# Fitting a minibinder to a fungal lysosomal adaptor

How does a small protein cover a surface that mixes greasy side chains, charged groups and the exposed backbone of a β-strand? Binding strips water from all three, and each needs a different kind of partner in return. That is the problem posed by our target, Late endosomal/lysosomal adaptor and MAPK and MTOR activator 5 from Basidiobolus meristosporus CBS 931.73.

Target sequence: MEANLETIISNLLGNDGVRGVLLADHNGLCLASRGAAPASAAGFISSIANRAQELMVTQENDAPAVSISIETQEHTIVIRREKEMTLAIYK

Starting binder, 65 residues: SNRARRLRREIRADAKQVLVLLLGKTEAEVDRILTAVRVRPFDPDDPSTGPLLYNAFRAIFGEDQ

Modelled complex:
Amino acid sequence: MEANLETIISNLLGNDGVRGVLLADHNGLCLASRGAAPASAAGFISSIANRAQELMVTQENDAPAVSISIETQEHTIVIRREKEMTLAIYK
Amino acid sequence: SNRARRLRREIRADAKQVLVLLLGKTEAEVDRILTAVRVRPFDPDDPSTGPLLYNAFRAIFGEDQ
């Protein structure tokens, strides 16, 4: 059963402080994006998630999912990878 | 440890490119404003990503865990 990605992404954008949302697969294909999150970022976001997952393995961490935060003085991008999907939220 | 340092360096490099694209800034500007790139495992007893990410992934994957 497949989720309605467009509805889910639109609902996320409705949350306070969310400026953009991007969903990518493990190969860097943008599956959906909304707001201030250009689809062209999908490759970099997927690469970050792939390497972060490898980093966890290198450190002998058995966690099933990895979380990455990219922080600036005014904004944060939060990335979570689980299974073959990577979600990035620009706040 | 050498592998870990390389992975962290590569993650940071890609993170800068994401910020270039999302913020419309140059790499030099991104270098000045970037404060942290943090990588953490998912901890089922201590949800580090907050309810927003947890609920989003649950909706996408159709799992109630």
């Amino acid at each position: 059963m497949e989720a309605n990605l467009e509805t889910i992404i639109s609902n996320l954008l409705g949350n306070d402080g969310v400026r953009g949302v991007l969903l990518a697969d493990h190969n860097g294909l943008c599956l959906a994006s909304r707001g201030a999150a250009p689809a062209s970022a999908a490759g970099f976001i997927s690469s970050i998630a792939n390497r972060a997952q490898e980093l966890m393995v290198t450190q002998e961490n058995d966690a099933p999912a990895v979380s990455i935060s990219i922080e600036t003085q005014e904004h944060t991008i939060v990335i979570r990878r689980e299974k073959e999907m990577t979600l990035a939220i620009y706040k | 440890s050498n592998r870990a340092r390389r992975l962290r360096r590569e993650i940071r490099a890609d993170a800068k490119q994401v910020l270039v694209l999302l913020l419309g800034k140059t790499e030099a500007e991104v270098d000045r404003i970037l404060t942290a790139v943090r990588v953490r495992p998912f901890d089922p007893d201590d949800p580090s990503t907050g309810p927003l990410l947890y609920n989003a992934f649950r909706a996408i994957f159709g799992e109630d865990q």

Each trial makes one mutation in the parent, the best binder so far. All structures and outcomes here are computed, with nothing measured at the bench.

## Trial 1: L7→D

In the binder's first helix, L7 rests against target R51, E54 and L55. What happens with aspartate there?

Prediction: The variant scores level with the parent, which stays. D7 forms a salt bridge with target R51, but binder E10 loses its own, and the L55 contact goes. Gains and losses seem to cancel.

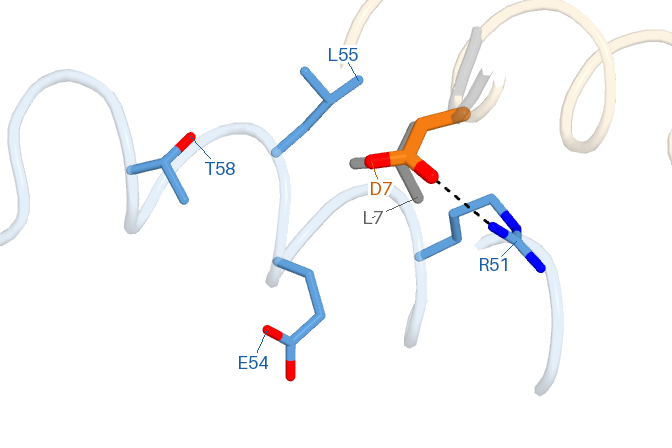
L7→D near target R51, E54 and L55, with the old side chain gray, the new one orange and target residues blue. In every panel, a dashed line is a polar contact in that particular model; some don't hold up in repeat predictions, and the text doesn't count them.

## Trial 2: L53→H

Binder L53, in the third helix, touches target R80, L87 and I89. How does histidine fare?

Prediction: The modelled interaction gets stronger, and H53 is carried forward. It keeps those neighbors, reaches target V78 and I79, and hydrogen-bonds to the V78 backbone. A ring that both fills space and satisfies a polar backbone group probably explains the gain.

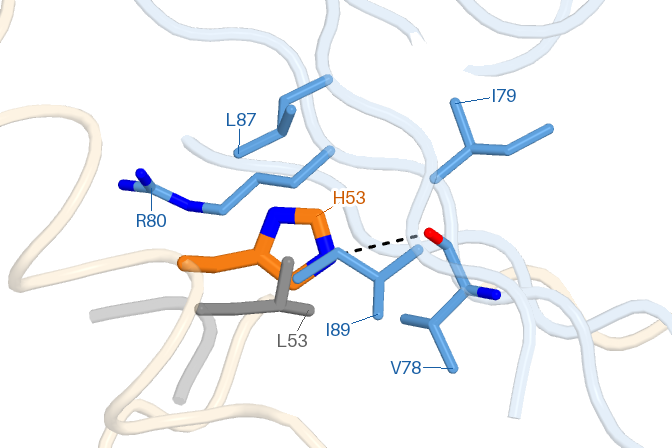
L53→H among target V78, I79, R80, L87 and I89.

## Trial 3: R3→E

Near the binder's N-terminus, R3 hydrogen-bonds to target T58. What does reversing its charge do?

Prediction: Little changes, and R3 stays. E3 still touches T58 but sits near the like-charged target E54, a repulsion that water may soften at this helix end.

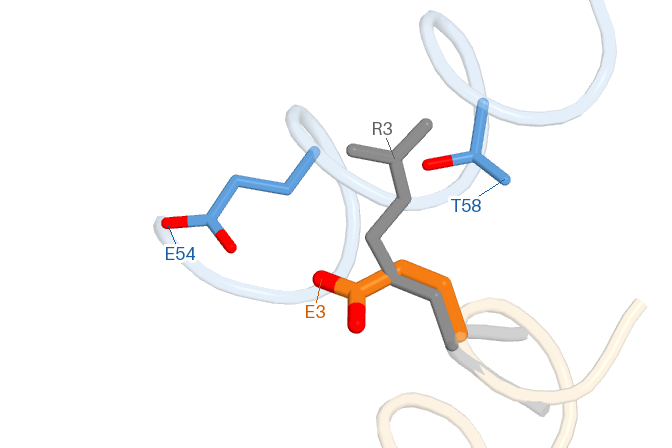
R3→E beside target E54 and T58.

## Trial 4: A36→V

On the binder's strand, A36 touches target E71 and pairs with its backbone. Does a branched valine matter?

Prediction: It scores about the same and is not kept. The side-chain contact fades, while the backbone hydrogen bond survives.

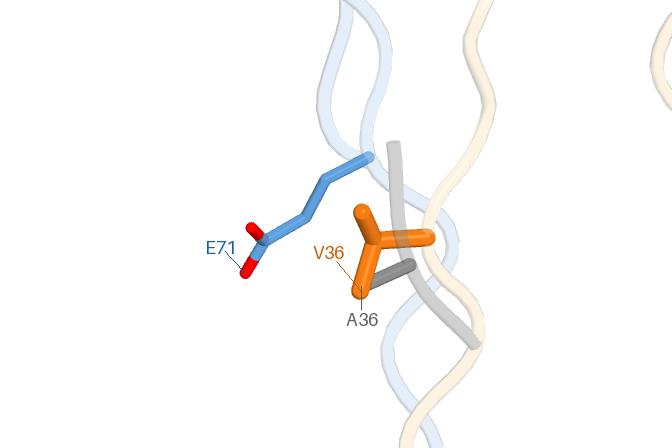
A36→V opposite target E71.

## Trial 5: R58→W

Binder R58, in the third helix, forms a salt bridge with target E82. What if it becomes tryptophan?

Prediction: The modelled interaction holds steady, and the parent stays. W58 finds no lasting partner, which suggests that the lost bridge contributes little.

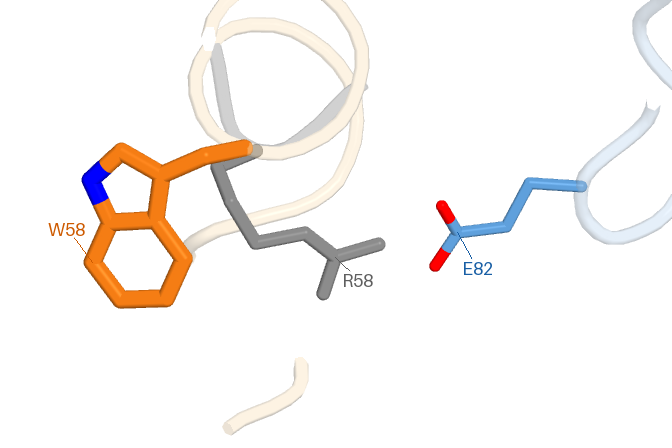
R58→W near target E82.

## Trial 6: F61→L

At the end of that helix, binder F61 lies against target E82, K83 and M85. How does leucine compare?

Prediction: The two score alike, so F61 remains. L61 reaches only E82, implying that the ring's wider coverage is dispensable.

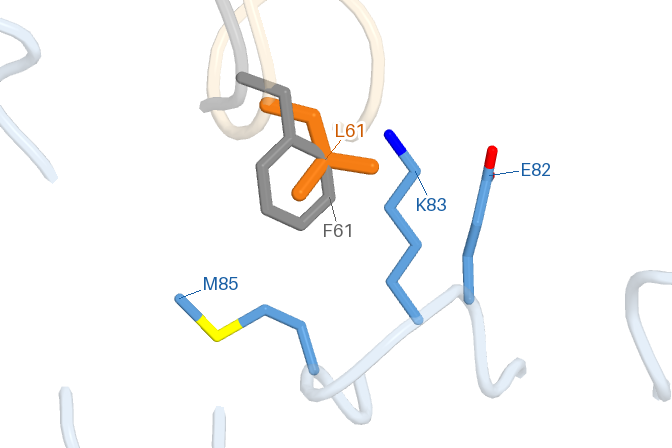
F61→L with target E82, K83 and M85.

## Trial 7: L19→R

Binder L19 extends from the first helix to target I70 and T72. What does arginine do here?

Prediction: The variant scores far below the parent and is dropped. The binder can no longer be placed reliably, so its new contacts are unknown. Forcing a long, charged side chain into a hydrophobic contact is the likely cause.

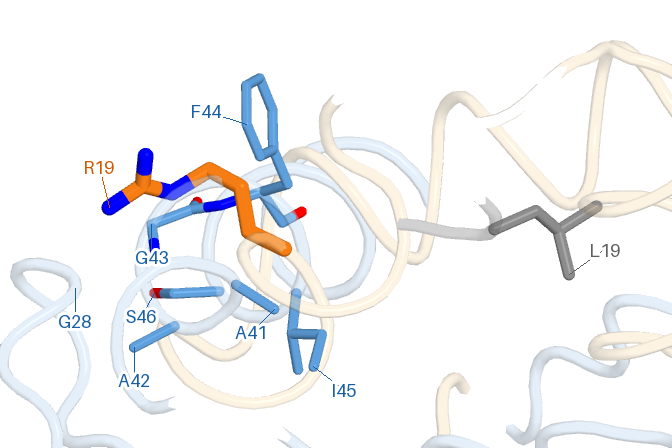
L19→R laid onto the parent's pose, with target A41, F44 and I45 among the residues drawn.

## Trial 8: L34→Y

In a binder loop, L34 only grazes target I70, E71 and T72. Does a larger tyrosine change things?

Prediction: There is no clear difference, and L34 stays. Y34 merely brushes target E71, T72 and Q73, so its ring apparently adds little useful surface.

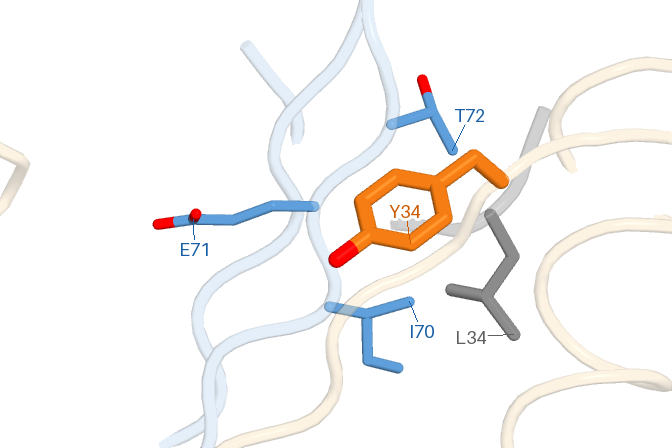
L34→Y alongside target I70, E71 and T72.

## Trial 9: A36→G

Binder A36 meets target E71 through both its methyl group and its backbone. What if glycine removes the methyl?

Prediction: This variant scores above the parent and replaces it. The E71 backbone bond persists, and hydrogen bonds appear from binder I33 to target Q73 and from binder T49 to target R80. Glycine may let the strand settle in a way that neither alanine nor valine allows.

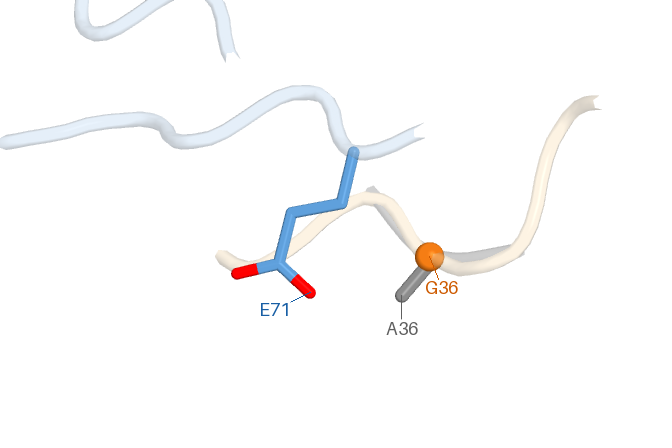
A36→G opposite target E71.

## Trial 10: L21→E

In the binder's first helix, L21 covers target A41 and F44. How does glutamate fare?

Prediction: The modelled interaction gets much weaker, so L21 stays. E21 has no stable target contact, and binder V18 and L22 lose target I45 and I77, respectively. A carboxylate probably resists leaving water for this nonpolar patch, loosening its neighbors too.

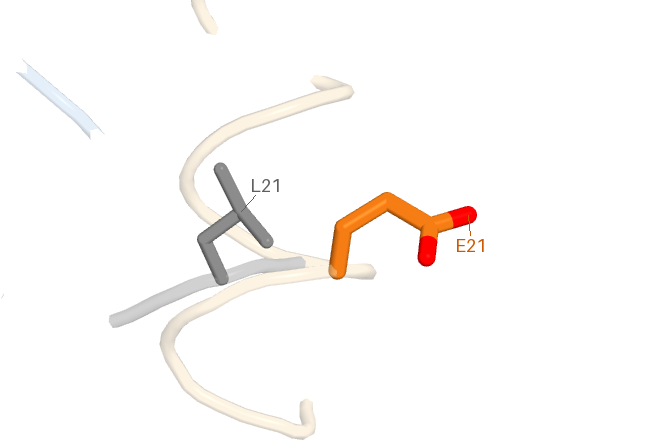
L21→E, with the parent binder laid onto the variant's pose.

## Trial 11: H53→L

Binder H53 now hydrogen-bonds to the backbones of target V78 and L87 and also touches R80 and I89. What does returning to leucine do?

Prediction: The reversion scores below the parent, and H53 is retained. Of those partners, L53 keeps only I89. Leucine's side chain cannot form hydrogen bonds, which supports the idea that they underlie histidine's advantage.

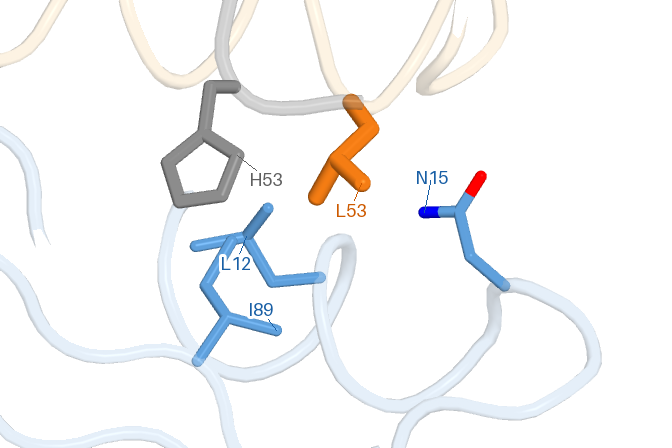
H53→L with target L12, N15 and I89, the parent binder laid onto the variant's pose.

## Trial 12: P41→E

P41 ends the binder's strand, against target M56. What happens with glutamate?

Prediction: The result is roughly a tie, leaving P41 in place. E41 only skims target M56, A65 and S67, while contacts gained and lost elsewhere may balance out.

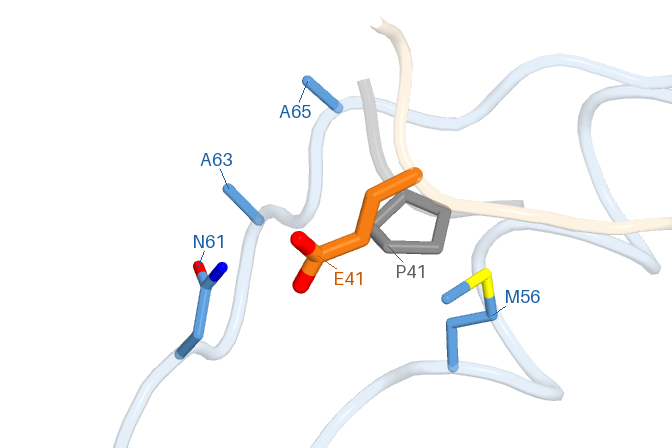
P41→E near target M56, N61, A63 and A65.

## Trial 13: L22→I

Late in the first helix, binder L22 nestles among target A37, P38, I77 and Y90. Does its isomer behave differently?

Prediction: Isoleucine scores on a par with leucine and is not adopted. It keeps I77 and Y90, suggesting that the loop contacts with A37 and P38 are optional.

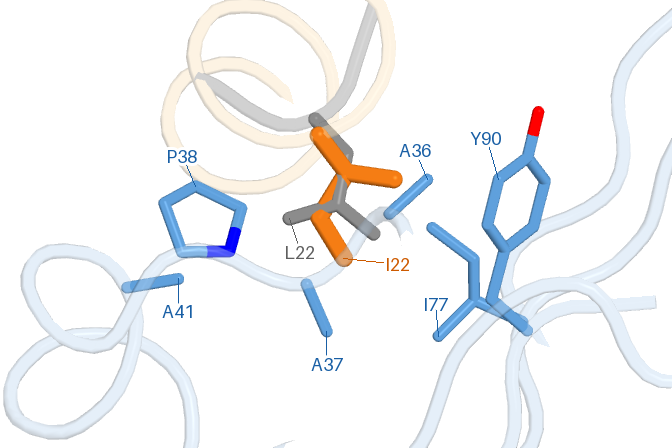
L22→I among target A37, P38, I77 and Y90.

## Trial 14: E10→S

Binder E10, in the first helix, lies along target R51 and pairs with its charge. How does serine compare?

Prediction: The modelled interaction gets weaker, and E10 stays. S10 still touches R51 and hydrogen-bonds to it, but a neutral hydroxyl is probably a poor substitute for a salt bridge. Contacts also shift farther away.

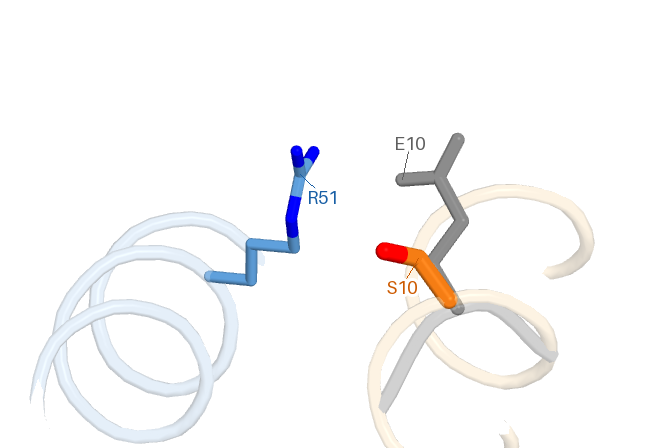
E10→S beside target R51.

## Trial 15: R40→E

On the binder's strand, R40 pairs backbone to backbone with target S67. What does the opposite charge do?

Prediction: E40 scores above the parent and is carried forward. The same backbone bond remains and nothing new appears, so the contacts do not explain the gain. Longer-range electrostatics is one possibility.

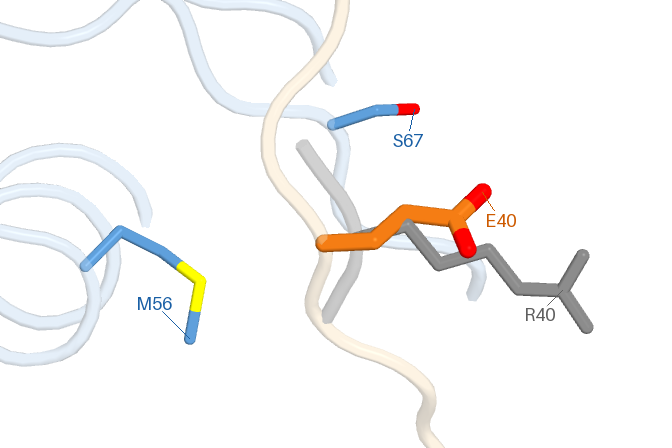
R40→E near target M56 and S67.

## Trial 16: D14→Q

Midway along the first helix, binder D14 touches target F44 and I48 and hydrogen-bonds to S47. What if it becomes neutral glutamine?

Prediction: The modelled interaction is essentially unchanged, and D14 remains. Q14 keeps the same partners, so hydrogen bonding may matter more here than charge.

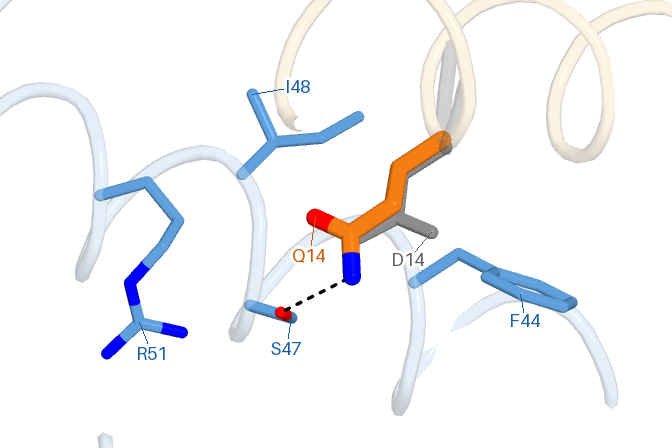
D14→Q with target F44, S47, I48 and R51.

## Trial 17: R8→K

Binder R8 leans from the first helix onto target L55. Does lysine make a difference?

Prediction: It scores much like the parent, which stays. K8 also contacts L55, plausibly because both side chains have a long hydrocarbon stem.

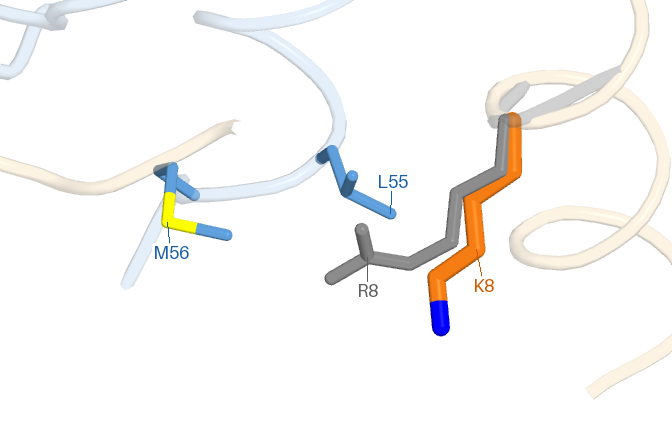
R8→K beside target L55 and M56.

## Trial 18: L22→I

Binder L22 still touches target A37, P38, I77 and Y90. How does isoleucine fare now that the parent carries E40?

Prediction: Again the two score about evenly, and L22 stays. I22 holds I77 and Y90 and gives up the loop, as before.

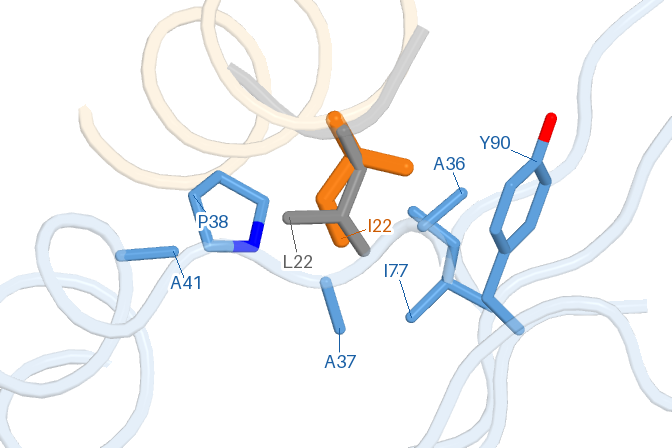
L22→I with target A37, P38, I77 and Y90.

## Trial 19: L22→R

What if binder L22, among those same target residues, becomes a charged arginine?

Prediction: The modelled interaction barely moves, and the parent is kept. R22 touches target A36 and Y90, despite lying near the positive target R19. This position may be open enough for the charged tip to stay in water.

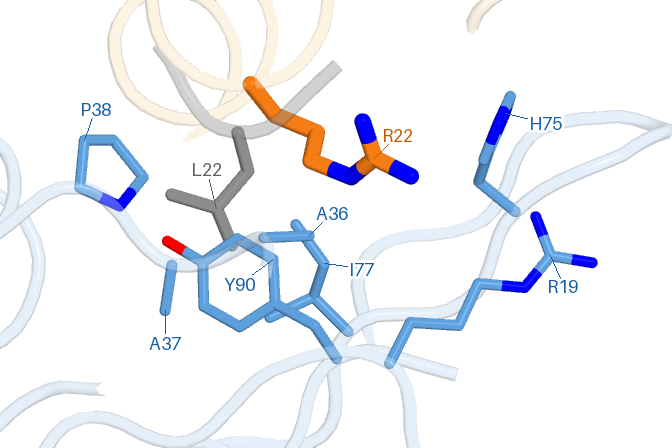
L22→R near target R19, A36, I77 and Y90.

## The resulting design

The best design combines L53→H, A36→G and R40→E. It scores far above the starting binder, and its interface is predicted with confidence.

Final sequence: SNRARRLRREIRADAKQVLVLLLGKTEAEVDRILTGVRVEPFDPDDPSTGPLHYNAFRAIFGEDQ

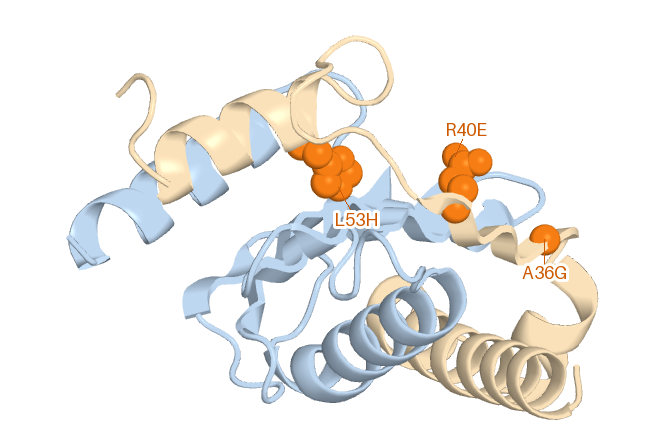
The final complex, with the target pale blue, the binder pale orange and the mutations A36→G, R40→E and L53→H as orange spheres.

## What this target wants from a binder

The predictions favor a hydrophobic face on the first helix, with binder L19 against target I70 and T72, and L21 against A41 and F44. The charged replacements tried at these two positions cause the largest setbacks and are best avoided, although neighboring position 22 tolerates both isoleucine and arginine.

They also favor well-placed polar side chains: glutamate over serine at binder position 10, facing target R51, and histidine over leucine at 53, where it can bond to the backbones of target V78 and L87.

The binder's strand pairs with target S67, S69 and E71 through backbone hydrogen bonds. Here the predictions prefer glycine at binder position 36 and glutamate at 40, for less certain reasons. Large aromatic rings at binder positions 34 and 58 bring no predicted benefit, so added bulk alone is a poor bet.